Designing a minibinder against an Ammonifex DUF370 protein

The target is a DUF370 domain-containing protein from Ammonifex.

Target sequence: MLVHLGGDVTVHKKEIVAILNSEVGEAPSTKEFLRAMRDEGRLINLAGESKRRSIVITSDKVYITYLSCSALKRRAENLLLED

Starting binder: NETVTAVFAGGEPSSASLADANGEPLATLFRGRDVGGYTPRVTRDDATRTVTVELYRREGDRLVLLFAFEEAIKSPEMEASVDRFMDILRRMAQ

Here is the predicted structure of the unmutated complex.
Amino acid sequence: MLVHLGGDVTVHKKEIVAILNSEVGEAPSTKEFLRAMRDEGRLINLAGESKRRSIVITSDKVYITYLSCSALKRRAENLLLED
Amino acid sequence: NETVTAVFAGGEPSSASLADANGEPLATLFRGRDVGGYTPRVTRDDATRTVTVELYRREGDRLVLLFAFEEAIKSPEMEASVDRFMDILRRMAQ
């Protein structure tokens, strides 16, 4: 039921809206979205000094993580199939 | 070779993923009960030969942009992959 996003953070699988590659985050429109989330206090950086690999958008917050899109995709999709 | 993949539950897509030419996922979207409907928008700019893919979520009376990305239109194959991705997203938004 829970998906680990990095650090000590987990979210319920049904809260996940999108998992984006960090390269997608470099697009101007996506940067504007991330900036708005940060300004609202909804952007959480779990990567720290590590390479930022993925952006996870949930119903509440947006997380930047060091985990790969492939790993996160697999975790979230497996849980959906099992409902 | 699988630029677009999707997972189905009960005959409806529960997730959809777009990958680059190397198979690396670029974006994966999920149908979640806590997320309202998605509103996809595709805009083409002939002057720059790019396509912009945007996804919004309805929150009350407004649409909130969830993400966007731009791709150079390098081939009909890439354009077709984006079109397929958007078709799946529209089905998820029902």
């Amino acid at each position: 039921m829970l998906v680990h996003l990095g650090g000590d953070v987990t979210v319920h699988k049904k809260e996940i809206v999108a998992i984006l590659n960090s390269e997608v985050g470099e697009a101007p429109s996506t940067k504007e979205f991330l900036r708005a989330m940060r300004d609202e206090g909804r952007l959480i950086n779990l990567a720290g000094e590590s390479k930022r690999r993925s952006i996870v958008i949930t119903s509440d917050k947006v997380y930047i993580t060091y985990l790969s899109c492939s790993a996160l995709k697999r975790r979230a999709e497996n849980l959906l199939l099992e409902d | 070779n699988e630029t677009v993949t999707a997972v189905f539950a009960g005959g409806e897509p529960s997730s959809a993923s777009l990958a680059d030419a190397n198979g690396e996922p670029l974006a994966t979207l999920f149908r979640g009960r806590d997320v309202g409907g998605y509103t996809p928008r595709v805009t083409r700019d002939d002057a720059t030969r790019t396509v912009t893919v945007e996804l919004y979520r309805r929150e009350g009376d407004r649409l909130v942009l969830l993400f966007a990305f731009e791709e150079a239109i390098k081939s009909p194959e890439m354009e077709a992959s984006v079109d397929r991705f958007m078709d799946i997203l529209r089905r998820m938004a029902q």

All structures and effects on binding described here come from calculation, not experiment.

What happens when the starting binder, the first working design, receives F8Y/L26N/T28S?

Prediction: This variant is expected to be a far weaker binder and is set aside. In the working design, L26 and T28 pair their strand backbone with target N21 and I19 and rest against target V24 and K73, while F8 has no lasting contact. The variant cannot be placed reliably, so disruption of that pairing is only a possible explanation.

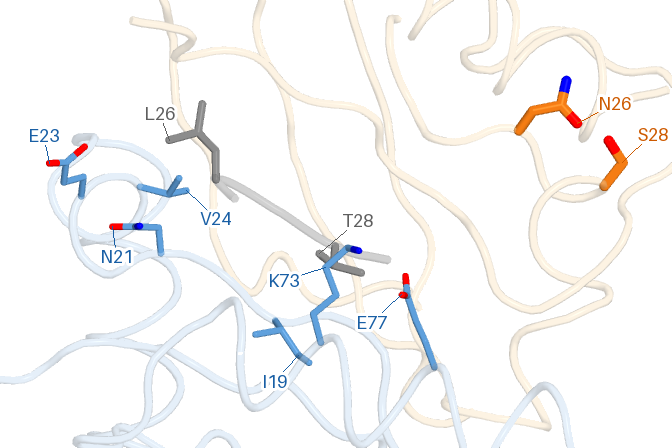
L26N/T28S, overlaid on the earlier pose, near target I19, N21, V24 and K73, with old side chains gray, new ones orange and target residues blue. Throughout, dashed lines are the polar contacts of just the one model drawn; the description keeps to bonds found in a majority of the models.

How does L26I/D34P/V82L compare?

Prediction: Affinity is expected to stay about the same, and the starting binder remains. Binder I26 keeps the backbone hydrogen bond to target N21 but loses contact with target V24. Binder loop position 34 only grazes the target, and helix position 82 makes no stable contact before or after.

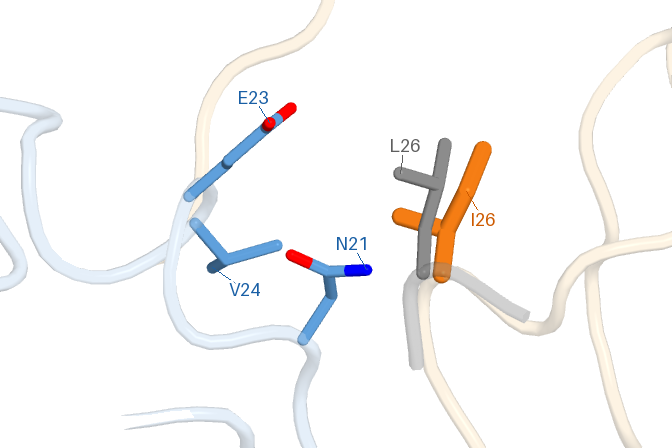
L26I beside target N21, E23 and V24.

What does P25I/G32N/A68S do?

Prediction: These changes are expected to enhance affinity, and all enter the working design. In one binder loop, I25 extends proline's contact with target C69 to S70 and K73. In another, N32 hydrogen-bonds to the backbone of target K14 and I16, where glycine offers no side chain. The backbone bond at binder position 68 moves from target T30 to S29. Fuller loop contacts may explain the gain, but no single change can be credited.

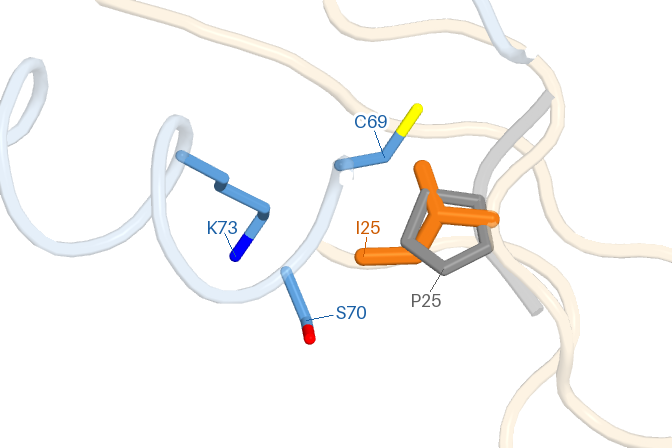
P25I beside target C69, S70 and K73.

Where does N32V/V35T/F67N lead?

Prediction: A weaker binder is expected, so the changes are dropped. Binder F67 lies against target L20, T30 and I57, whereas the smaller, polar asparagine reaches only L20. Binder V32 trades the loop's hydrogen bonds for contact with target V17, and binder T35 loses valine's contact with target S59. Any of these losses could contribute.

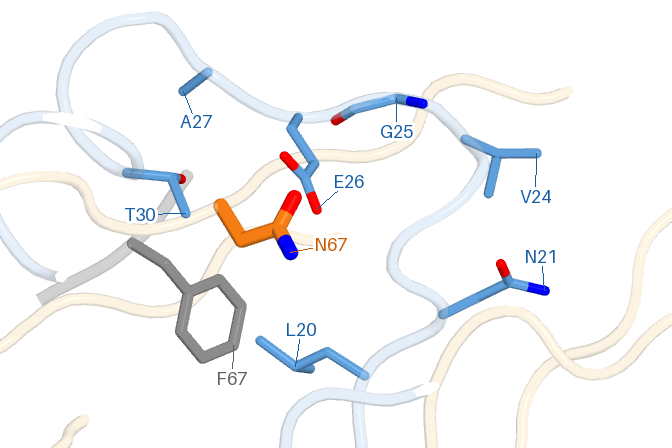
F67N near target L20, V24 and T30.

What follows from V7T/T28I/V35D?

Prediction: The variant is expected to bind about as well and is not adopted. Binder I28 adds hydrophobic packing to its backbone pairing with target I19, and binder T7 still meets target E77. However, binder D35 leaves target S59, and binder S15 loses its hydrogen bond to target E77. Gains and losses may cancel.

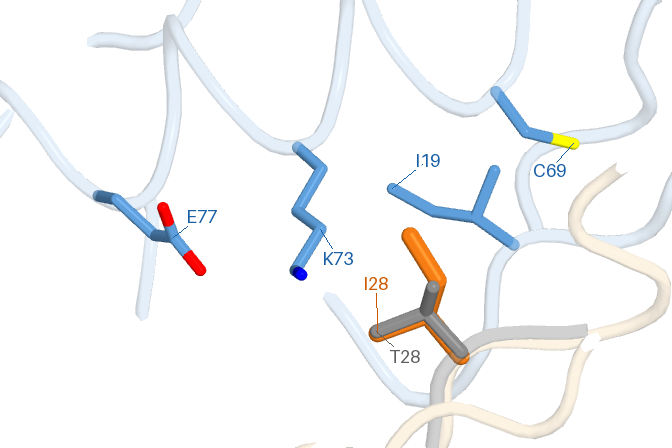
T28I near target I19, C69, K73 and E77.

What is the effect of L66F alone?

Prediction: Expected affinity is essentially unchanged, and leucine stays. On this binder strand, the larger ring keeps leucine's contact with target F33 and also reaches target I57. Binder F30 and L55 lose their packing against target V17, which may offset the addition.

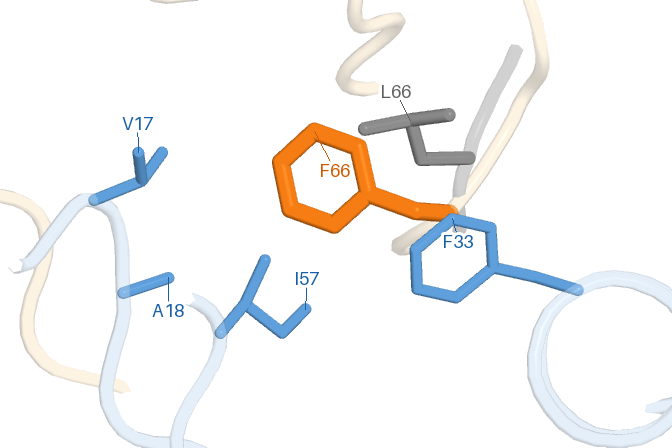
L66F near target V17, A18, F33 and I57.

How does the binder fare with L26I/Y38E/F67I?

Prediction: It is expected to match the working design, which is retained. Binder I26 preserves the strand pairing, while E38 gives up tyrosine's contact with target V17. Binder I67 leaves target L20 and T30 but keeps I57 and meets A18, suggesting that a branched hydrophobic side chain can stand in for the ring.

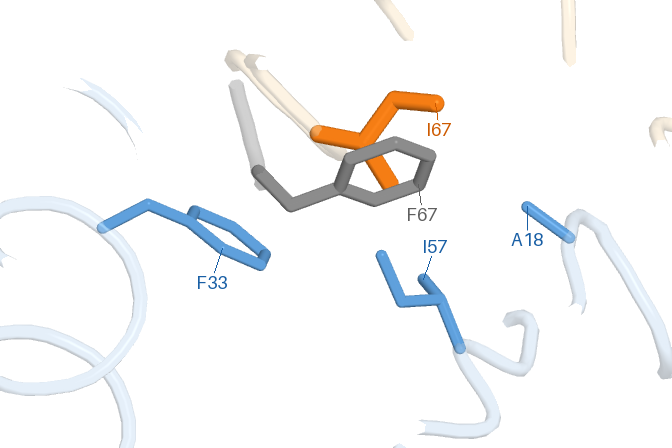
F67I near target A18, F33 and I57, with the old binder overlaid on the new pose.

What about I25V/F67M/S68E?

Prediction: This combination is expected to reduce affinity and is discarded. The shorter binder V25 no longer reaches target S70, and the flexible M67 misses target I57. With glutamate at binder position 68, the backbone bond shifts from target S29 to T30. Thinner packing is a plausible cause, though the changes cannot be separated.

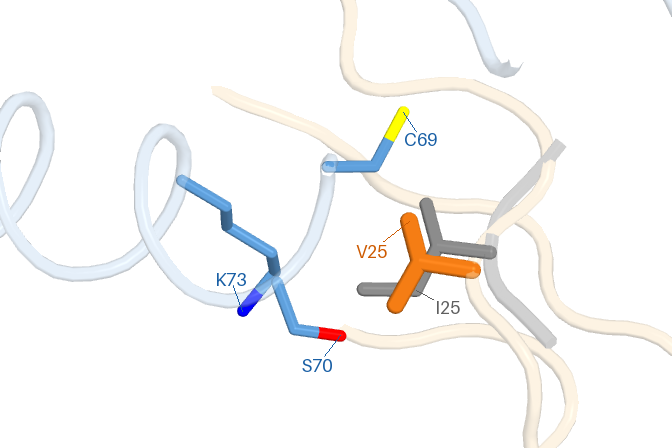
I25V beside target C69, S70 and K73.

What does S14K/I25H/N32E bring?

Prediction: Similar affinity is expected, and the working design stands. The new binder lysine reaches target L80, and binder H25 keeps target C69 and K73 but not S70. Binder E32 lies against target K14 without asparagine's hydrogen bonds, as its charged side chain has no donor. Those bonds may be dispensable, or the new contacts may compensate.

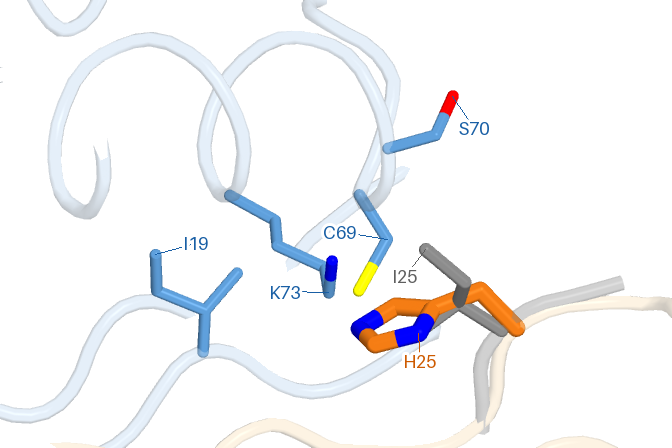
I25H near target I19, C69, S70 and K73.

How does V7K/T28W/F30Y turn out?

Prediction: A large drop in affinity is expected, and nothing is carried forward. Binder T28 and F30 normally pair with the backbone of target I19 and V17, with the ring among target I16, V17, I19 and A76. Binder V7 rests on target E77. Tryptophan's bulk or tyrosine's hydroxyl might not fit along the paired strand, but the variant has no dependable bound structure to confirm this.

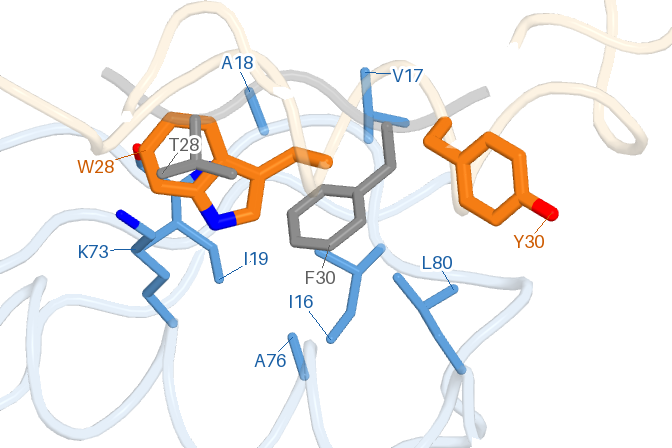
T28W/F30Y near target I16, V17, I19, K73 and A76.

What happens with S68K alone?

Prediction: Lysine is expected to make a weaker binder, so serine stays. Binder K68 leans on target S29, and its backbone bond moves from there to target T30. Elsewhere, binder N32 loses its bond to target I16. Since the glutamate variant also fares worse, a long, charged side chain may sit poorly against this target helix.

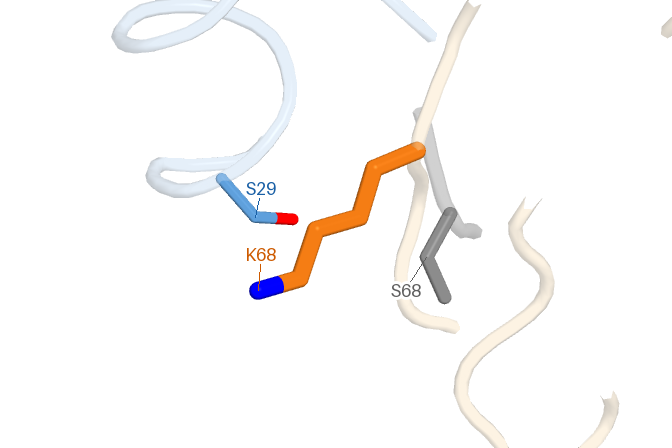
S68K beside target S29.

And what of L65I?

Prediction: No real difference in affinity is expected, and leucine is kept. Both side chains merely brush target S29, and isoleucine also grazes target F33. This binder position seems too peripheral for the altered branching to matter.

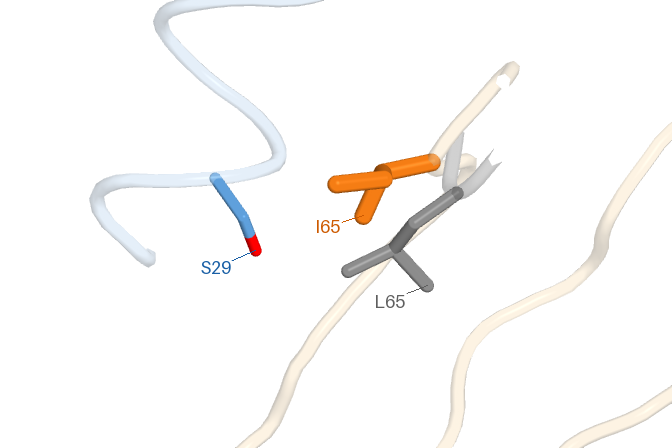
L65I beside target S29.

How does the design respond to L26F?

Prediction: The change is expected to reduce affinity and is left out. Binder F26 still pairs with target N21 but gains no packing of its own, and neighboring binder I25 loses its backbone bond to N21. The ring may unsettle this end of the strand, where the smaller isoleucine is tolerated.

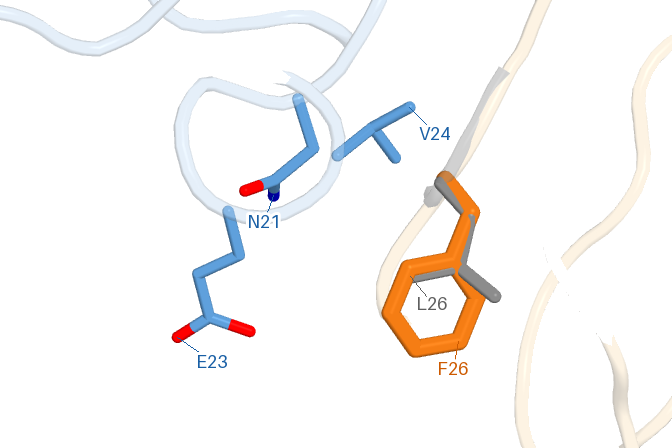
L26F beside target N21, E23 and V24.

What comes of S15T?

Prediction: The variant is expected to be a stronger binder and becomes the working design. Threonine keeps serine's hydrogen bond to target E77. Binder S17 gains a hydrogen bond to target K73 and binder L26 regains target V24, although other contacts lapse, including binder N32's bond to target K14. Threonine's preference for strands may steady this segment against the target helix.

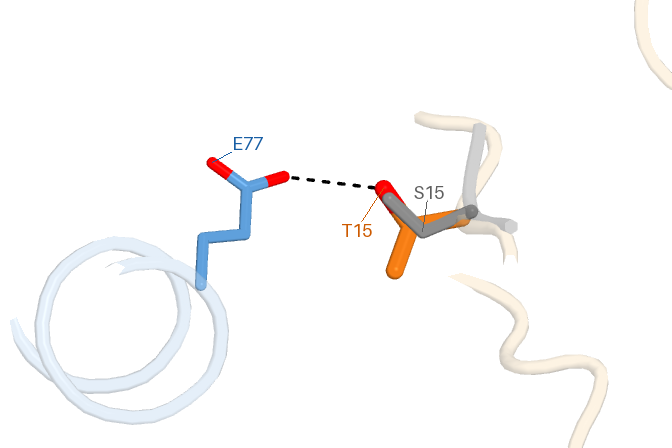
S15T beside target E77.

What is the result of V35R?

Prediction: Affinity is expected to hold level, so valine remains. Binder V35 now rests against target E15, and arginine exchanges that contact for a hydrogen bond to the backbone of target K14. This loop position appears to accept quite different chemistry.

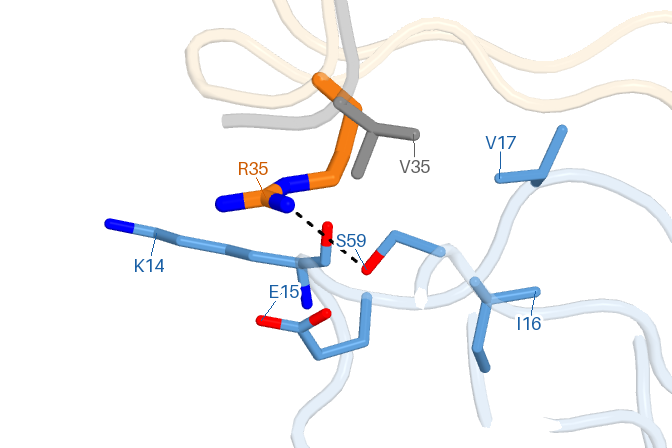
V35R near target K14, E15, V17 and S59.

How does F67H perform?

Prediction: Histidine is expected to reduce affinity, and phenylalanine stays. Binder F67 covers target A18, L20, T30 and I57. Histidine hydrogen-bonds to target T30 but keeps its packing only with L20. A polar bond apparently cannot repay the lost hydrophobic contact.

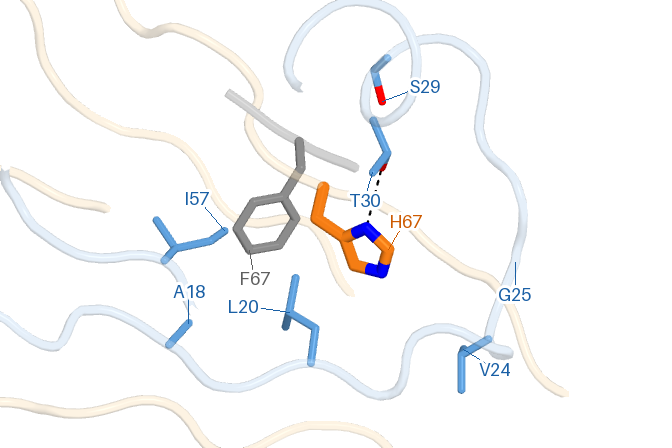
F67H near target A18, L20, T30 and I57.

What does P13E/E70P/R84E do?

Prediction: Comparable binding is expected, and the changes are not taken up. None of the original binder residues has a persistent target contact. Binder E13 only skims target K13 and K14 despite their opposite charge, binder P70 grazes target A27, and binder E84 remains unengaged.

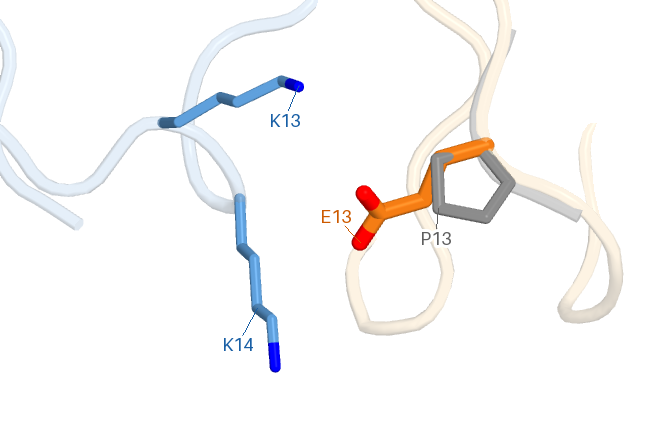
P13E near target K13 and K14.

The best design overall carries S15T/P25I/G32N/A68S and is expected to be a far stronger binder than the start, with a confidently modelled interface.

Final binder: NETVTAVFAGGEPSTASLADANGEILATLFRNRDVGGYTPRVTRDDATRTVTVELYRREGDRLVLLFSFEEAIKSPEMEASVDRFMDILRRMAQ

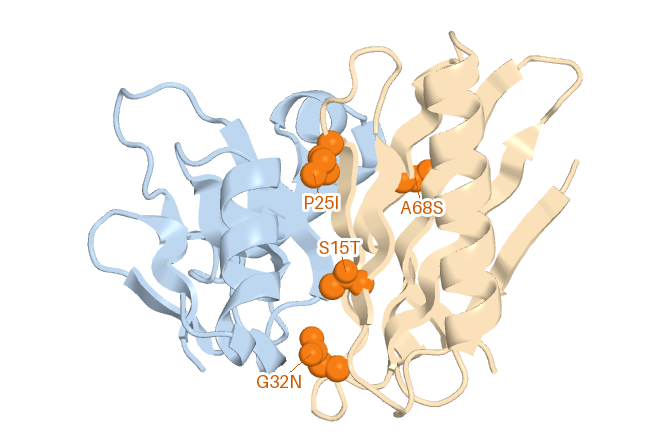
The final complex, with the target pale blue, the binder pale orange and side chains that differ from the start as orange spheres.

The predictions favor a binder strand whose positions 26, 28 and 30 pair with the backbone of target N21, I19 and V17. Leucine or isoleucine suits binder position 26, threonine or isoleucine suits 28, and phenylalanine at 30 fills a hydrophobic patch. Both variants with the largest predicted losses alter this strand, though alongside other changes.

Binder position 67 is best given a hydrophobic side chain that reaches target I57. Phenylalanine and isoleucine do so, while the asparagine, methionine and histidine variants miss it and are all predicted to be weaker. Threonine at binder position 15, facing target E77, is the only gain shown in isolation. Binder I25, N32 and S68 are favored as a group, supplying helix packing, hydrogen bonding to the target backbone and a small side chain beside target S29.

The predictions argue against phenylalanine at binder position 26, polar residues at 67 and long, charged ones at 68. Binder positions 35, 65 and 66 appear more forgiving, though no change tried there improves predicted affinity.